# Tuning a nanobody against a BlaI/MecI/CopY family regulator

The target is a BlaI/MecI/CopY family transcriptional regulator from Bacteroidota.

Target sequence: MKSSKQENNTSEPTKSELEILQVLWQYGPSTVRFVNDKLNEQKREVNYMSTQKLMLIMLDKGFVTKDASQMTHIYKAAVDENKTKGFLLDRVVDNLFNGSASSLMMQLLGNKKISPEEMEEFKELIKKIDQKS

Starting nanobody, numbered sequentially along the chain: QVQLVESGGGLVQAGGSLRLSCAASGSTSSINRRGWYRQAPGKERELVAAIDYLTDSTYYADSVKGRFTISRDNAKNTVYLQMNSLKPEDTAVYYCAAATWETDDPYWGQGTQVTVSS

Computed backbone of the complex, before any changes:
Amino acid sequence: MKSSKQENNTSEPTKSELEILQVLWQYGPSTVRFVNDKLNEQKREVNYMSTQKLMLIMLDKGFVTKDASQMTHIYKAAVDENKTKGFLLDRVVDNLFNGSASSLMMQLLGNKKISPEEMEEFKELIKKIDQKS
Amino acid sequence: QVQLVESGGGLVQAGGSLRLSCAASGSTSSINRRGWYRQAPGKERELVAAIDYLTDSTYYADSVKGRFTISRDNAKNTVYLQMNSLKPEDTAVYYCAAATWETDDPYWGQGTQVTVSS
Repeated sequence: MKSSKQENNTSEPTKSELEILQVLWQYGPSTVRFVNDKLNEQKREVNYMSTQKLMLIMLDKGFVTKDASQMTHIYKAAVDENKTKGFLLDRVVDNLFNGSASSLMMQLLGNKKISPEEMEEFKELIKKIDQKS
Repeated sequence: QVQLVESGGGLVQAGGSLRLSCAASGSTSSINRRGWYRQAPGKERELVAAIDYLTDSTYYADSVKGRFTISRDNAKNTVYLQMNSLKPEDTAVYYCAAATWETDDPYWGQGTQVTVSS
């Protein structure tokens, strides 16, 4: 069955939209000022009006919701973090790695510095997956 | 700093009308929303009406929807609350408020008394 028309009309989050979603997922419902402050903590210069306009666009796209019953609006993510990241990852796998998740994994292991702690977490995850199958 | 001055309050009979005005002065370029709160004795302040500068979207509390209208005159940095079909339950101190993109705390006016007699 075909996805809803809203999915067909909704583009995936842009890089900047995803940065805002990550703030909302991590910190919960937030003002535009709080989101803008968090974006600037990452040493990326973003002015308030740009953040506000983008959050209004995201509201129209359905990525966030707004509580307007207080003078200062509170926004929260309206899309699930795990589903959103899963969708984007699936697209990367399909479009850049010909549907092969193992090819993506080999690319990450070959071209990315993995901390010893991250490597151990990865090994433990693989062990858990093998034990469950 | 933003200063807000309300005017237009007073005593009115039930069913009557009043128009409140709120003039803003000072550093007004960062204002992104204007609104009216009211507070009856012993009650919490409640947002009654608001207007967003960027979108011109309005908000009204359910208790005043259809009776109150917020509007603005950008040239005068003034917002208005037209209050029609007033009820004794509308009796309160009405406060003008302005939100800015610089802080989460709104600026407040001094308040103006509205009294609706039966």

Every structure and every change in binding described here is computed, and none has been measured.

## 1. What does Arg33→Phe do to the nanobody?

This substitution is predicted to diminish binding sharply. The binder's Arg33, in CDR1, lies against the target's Met71 and His73 and hydrogen-bonds to His73 and the Gln70 backbone. A phenyl ring can make neither bond, which may be why the mutant cannot be placed reliably on the target. The starting design remains the running best.

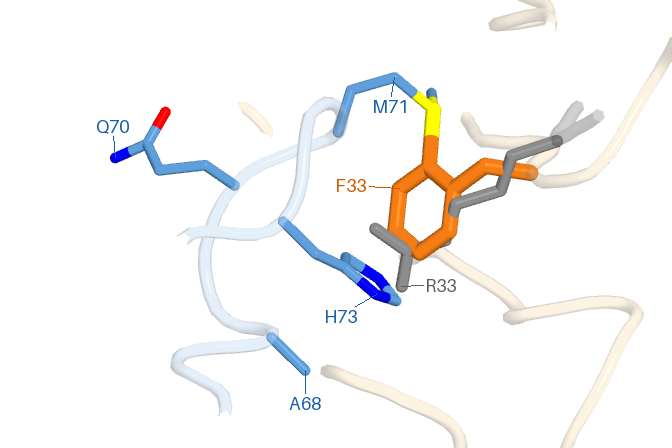
Binder Arg33→Phe, with the old side chain in gray, the new one in orange, and target Ala68, Gln70, Met71 and His73 in blue. Dashes in these pictures mark polar contacts in a single prediction; the text goes by what most predictions agree on, which may be fewer bonds.

## 2. How does Arg33→Gln + Arg34→Lys fare?

Predicted binding is essentially unchanged, and the pair is not kept. The binder's Gln33 gives up the bond to the target's Gln70 backbone and the packing against His73, but still touches Met71 and hydrogen-bonds to His73. Binder position 34 only grazes Met71 either way. This suggests that hydrogen bonding matters more than positive charge at position 33.

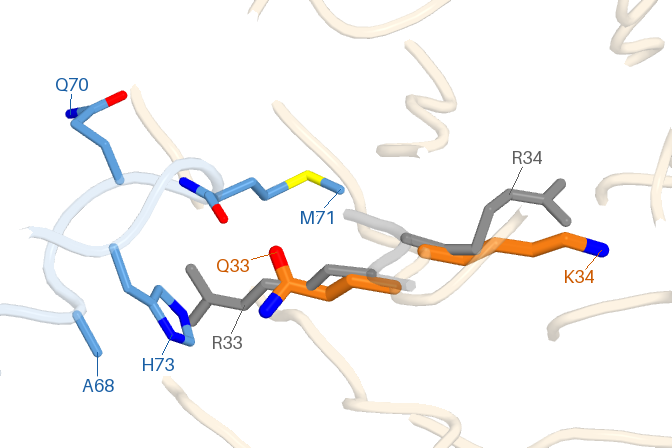
Binder Arg33→Gln + Arg34→Lys beside target Ala68, Gln70, Met71 and His73.

## 3. What happens with Gly35→Thr?

A steep drop in binding is predicted. The binder's Gly35, in CDR1, has only a glancing contact with target Met71, and the mutant has no dependable bound model. Threonine may crowd this spot or strain a backbone that suits glycine.

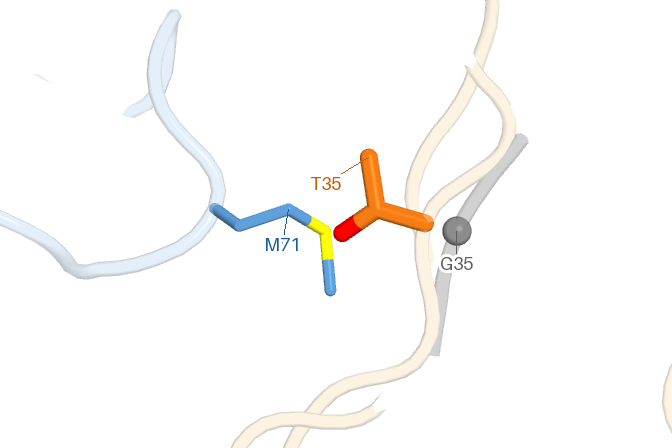
Binder Gly35→Thr, laid onto the earlier design's pose, near target Met71.

## 4. What comes of Leu54→Val + Ala97→Trp?

Together they are predicted to diminish binding. In the running best, CDR2's Leu54 rests on target Gln52 and CDR3's Ala97 on target Met71. Valine shortens the first side chain, while tryptophan greatly enlarges the second. The mutant's placement is uncertain, and either lost reach or crowding could be responsible.

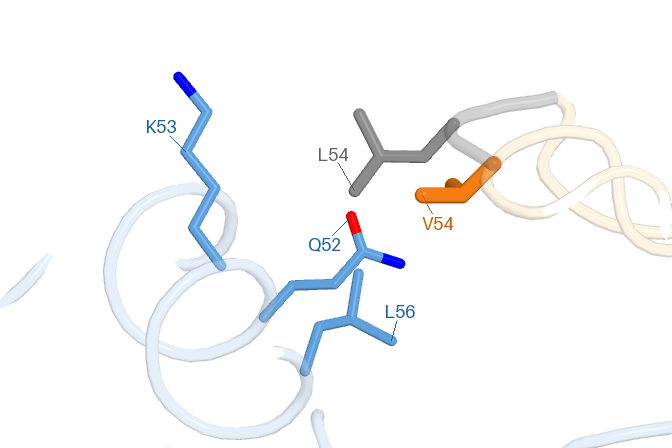
Binder Leu54→Val with target Gln52, Lys53 and Leu56.

## 5. What is the effect of Arg33→Tyr + Ala99→Tyr?

The two tyrosines are predicted to diminish binding severely, and no convincing complex emerges. Both original binder residues sit against target Met71, and the arginine also bonds to target Gln70 and His73. Rigid rings may fit poorly here, though the blame cannot be divided between them.

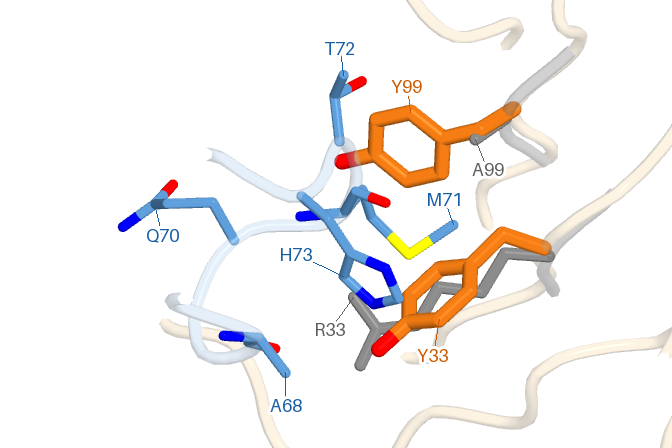
Binder Arg33→Tyr + Ala99→Tyr, overlaid on the earlier design's pose, with target Ala68, Gln70, Met71, Thr72 and His73.

## 6. How does Gly35→Lys play out?

Lysine is predicted to diminish binding. Where the binder's glycine just brushed target Met71, there is now a long, charged side chain whose contacts cannot be modelled with confidence. Since the very different threonine also loses ground, the position probably has little room for a side chain.

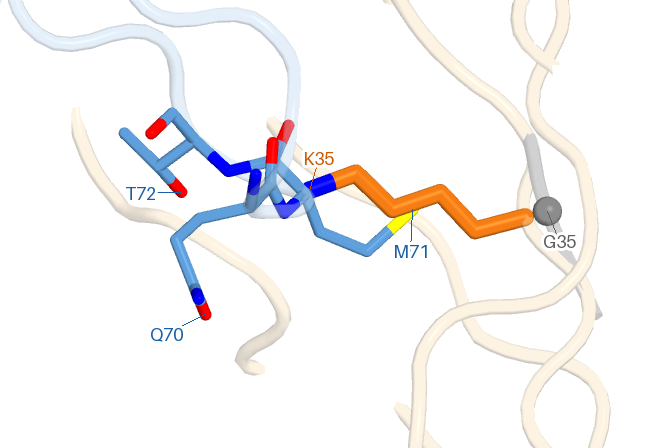
Binder Gly35→Lys, placed on the earlier design's pose, near target Gln70, Met71 and Thr72.

## 7. What does Arg34→Ile + Trp101→Glu change?

This pair is predicted to boost binding, and it becomes the running best. In CDR3, Glu101 keeps the contact that tryptophan made with target Tyr48 and adds a hydrogen bond from its backbone to the target's Arg33. The binder's Ile34, like the arginine before it, hardly reaches target Met71.

Removing a positive charge and adding a negative one may suit a target surface that carries arginine. Neither substitution is tried alone, so the credit belongs to the pair.

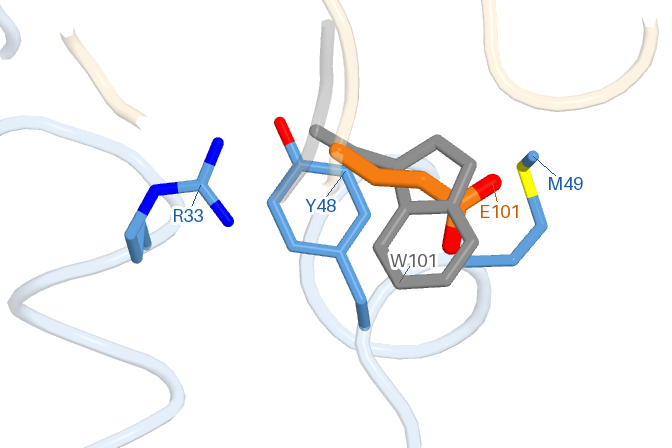
Binder Trp101→Glu with target Arg33, Tyr48 and Met49.

## 8. Where does Arg33→Phe + Thr55→Gly lead?

Predicted binding falls far below the running best, with no trustworthy bound arrangement. Before the change, the binder's Arg33 hydrogen-bonds to target His73 and the backbones of Ala68 and Gln70, whereas CDR2's Thr55 merely skims target Leu56. Phenylalanine is the likelier cause, since it produces a similar drop by itself in the first mutant.

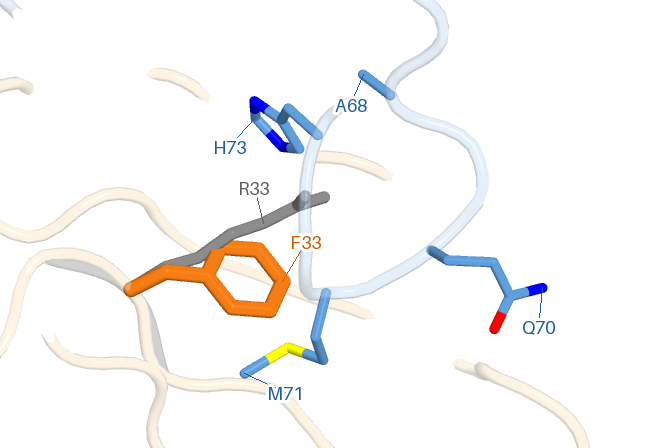
Binder Arg33→Phe, laid onto the earlier design's pose, with target Ala68, Gln70, Met71 and His73.

## 9. What about Ile34→Pro + Pro106→Ser?

These substitutions are predicted to diminish binding greatly. Both binder positions only graze target Met71 in the running best, and the mutant's placement is unresolved, so contacts do not explain the result. Adding a proline to CDR1 and removing one from CDR3 could disturb the backbone that positions neighboring residues.

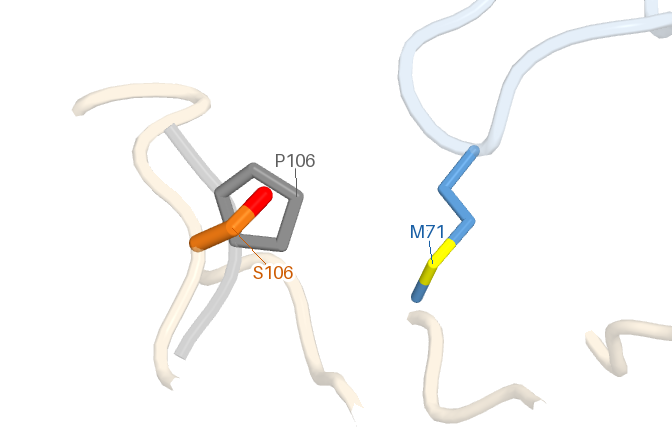
Binder Pro106→Ser next to target Met71.

## 10. How does the design respond to Asn32→Asp + Glu102→Leu?

A boost in binding is predicted, and both substitutions join the running best. The binder's Asn32 hydrogen-bonded to target Tyr48. Asp32 keeps that bond, nestles against the tyrosine and also bonds to target Gln52. Its carboxylate offers two accepting oxygens, a plausible match for the tyrosine hydroxyl and glutamine amide.

In CDR3, Leu102 loses the backbone hydrogen bond that glutamate made to the target's Arg33 and scarcely touches it. The contacts therefore point toward Asp32, although no mutant isolates it.

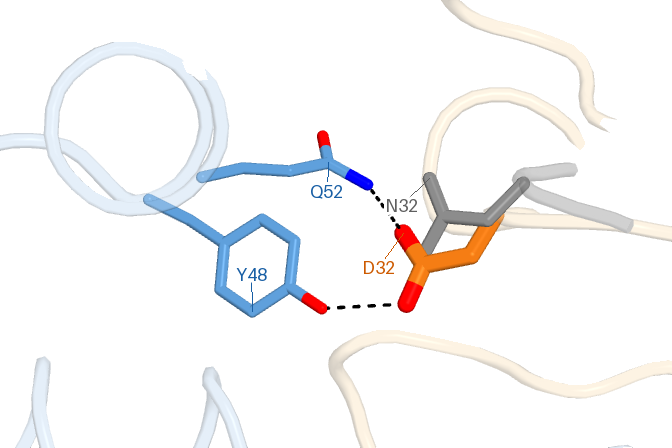
Binder Asn32→Asp with target Tyr48 and Gln52.

## 11. What follows from Thr100→Ile + Glu101→Arg?

The combination is predicted to diminish binding. The binder's Arg101 lies against target Met49 as well as Tyr48, while Ile100 loses threonine's faint contact with Tyr48.

Hydrogen bonds also shift farther away. The binder's Arg33 trades target His73 for the Ala68 and Gln70 backbones, and binder Asp52 picks up His73. Binder Tyr37 loses its bond to target Gln70, as does binder Asp104 to target Thr31. These losses may outweigh the gains, and the new positive charge may sit poorly near the target's Arg33.

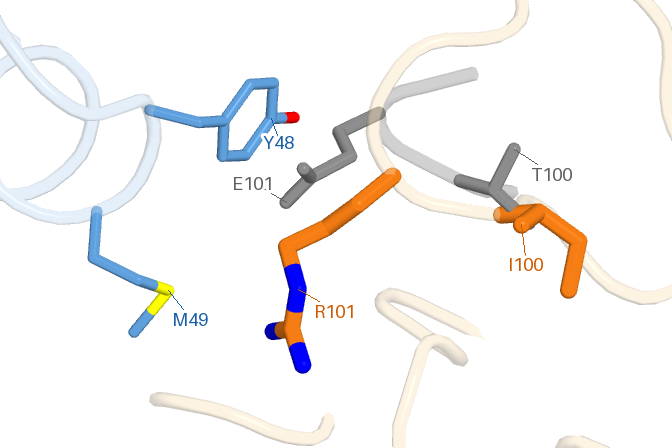
Binder Thr100→Ile + Glu101→Arg beside target Tyr48 and Met49.

## 12. What does Pro106→Leu do?

Leucine is predicted to boost binding and is carried forward. The binder's Pro106, in CDR3, only brushed target Met71 and Thr72, whereas Leu106 settles against Met71. This is the only substitution, so the gain is its own. The likely reason is that a longer nonpolar side chain covers more of the greasy methionine, though a freer backbone could also help.

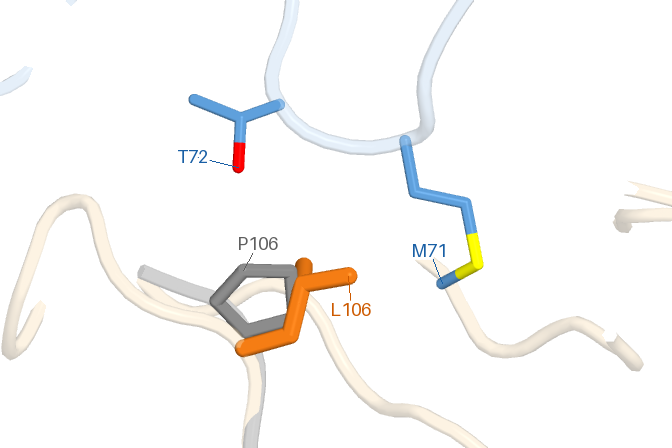
Binder Pro106→Leu with target Met71 and Thr72.

## 13. How does Asp32→Tyr + Asp104→Ser turn out?

Replacing both aspartates is predicted to diminish binding drastically. The binder's Tyr32 still leans on target Tyr48, but the hydrogen bonds to Tyr48 and Gln52 are gone. Binder Asp104 formed a salt bridge with the target's Arg33, touched and hydrogen-bonded to Thr31, and bonded through its backbone to Thr72. The short, neutral Ser104 keeps only a marginal contact with that arginine.

Elsewhere, binder Tyr37 loses its bonds to target Gln70 and Met71, and binder Ala97 comes off Met71. New contacts, from binder Arg33 to the target's Ala68 and Gln70 backbones and from binder Tyr59 to target Ser69, apparently cannot compensate.

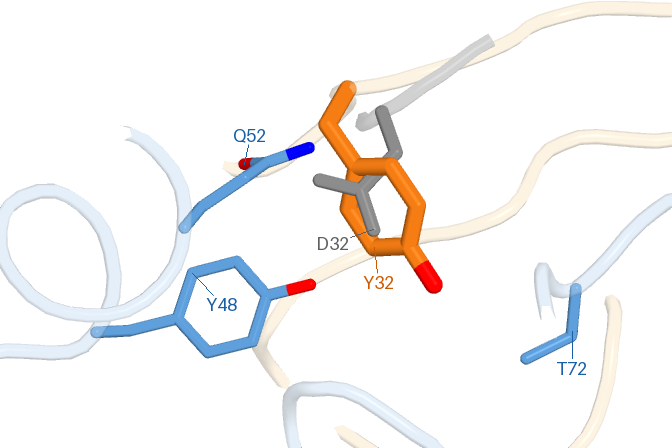
Binder Asp32→Tyr with target Tyr48, Gln52 and Thr72.

## 14. What results from Gly35→Lys + Glu101→Trp?

Binding is expected to weaken a great deal, and the modelled complex is too uncertain to read. The mutant puts lysine in place of the binder's glycine beside target Met71 and restores tryptophan where glutamate met target Tyr48. Lysine was already unfavorable alone, and removing the acidic side chain may add to the cost.

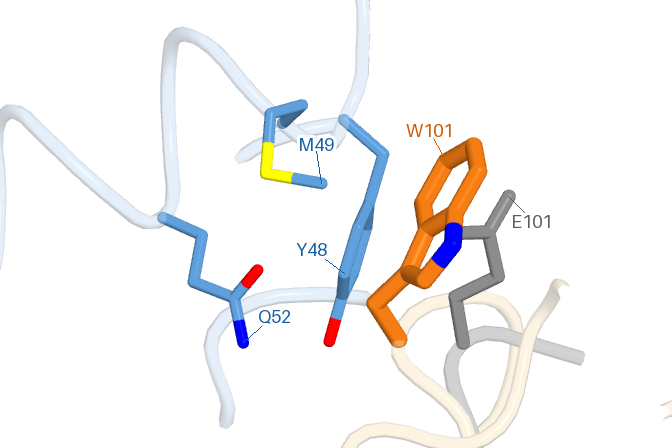
Binder Glu101→Trp, overlaid on the earlier design's pose, with target Tyr48, Met49 and Gln52.

## 15. What happens with Arg33→Tyr + Asp104→Ser?

This pair is predicted to diminish binding heavily, leaving no reliable picture of the complex. In the running best, the binder's Arg33 hydrogen-bonds to target His73 and the Met71 backbone, while binder Asp104 pairs with the target's own Arg33. The mutant probably removes two polar anchors at once, though their separate costs are unknown.

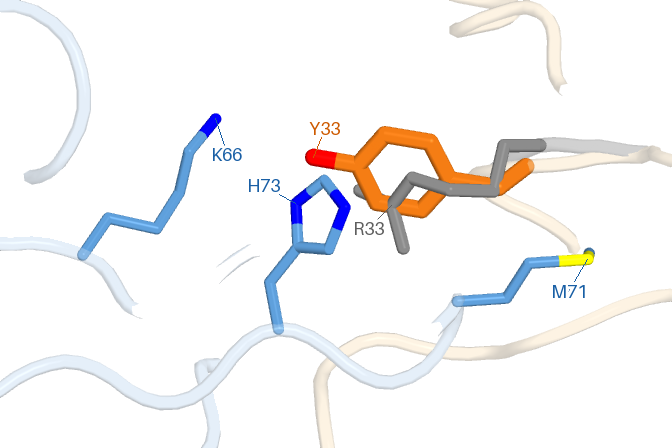
Binder Arg33→Tyr, placed on the earlier design's pose, with target Lys66, Met71 and His73.

## What does this target want from a binder?

The best design overall is mutant 12, which carries Asn32→Asp + Arg34→Ile + Trp101→Glu + Glu102→Leu + Pro106→Leu. It is predicted to bind far better than the starting nanobody, and its interface is modelled with confidence.

Final sequence: QVQLVESGGGLVQAGGSLRLSCAASGSTSSIDRIGWYRQAPGKERELVAAIDYLTDSTYYADSVKGRFTISRDNAKNTVYLQMNSLKPEDTAVYYCAAATELTDDLYWGQGTQVTVSS

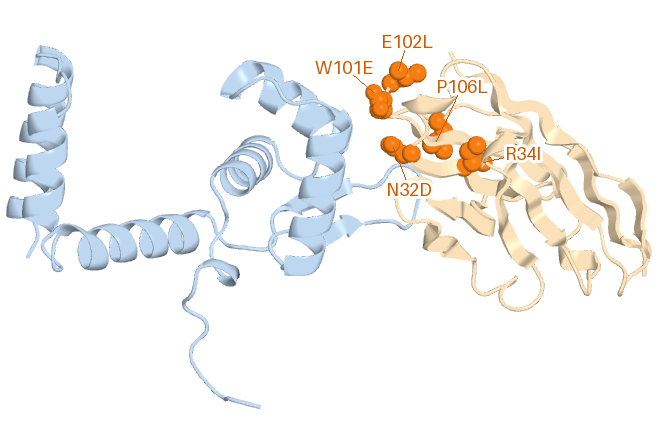
The whole final complex, with the target in pale blue, the binder in pale orange and the side chains that differ from the start as orange spheres.

The predictions favor a snug, largely nonpolar cradle around Met71 in the target's loop. The binder builds it from Ala97, Ala99 and Leu106 in CDR3 and from framework Tyr37 and Leu47, with Tyr37 also hydrogen-bonding to target Gln70 and the Met71 backbone. Binder Leu54 covers a second patch, on the target's helical Gln52, Lys53 and Leu56.

Around that cradle, the predictions favor well-matched polar groups. Binder position 33 suits a flexible hydrogen-bonding side chain that reaches target His73, either arginine or, apparently, glutamine. Aspartate at binder position 32 engages target Tyr48 and Gln52, and aspartate at 104 engages target Thr31 and Arg33. Glutamate at 101 rests on target Tyr48. The evidence for all three acids comes from paired substitutions.

The predictions argue against an aromatic ring at binder position 33 and against replacing Gly35. Less certainly, because these changes never come alone, they also disfavor bulky residues at 97 and 99, a shorter side chain at 54, proline at 34, arginine at 101, and giving up the aspartates at 32 and 104.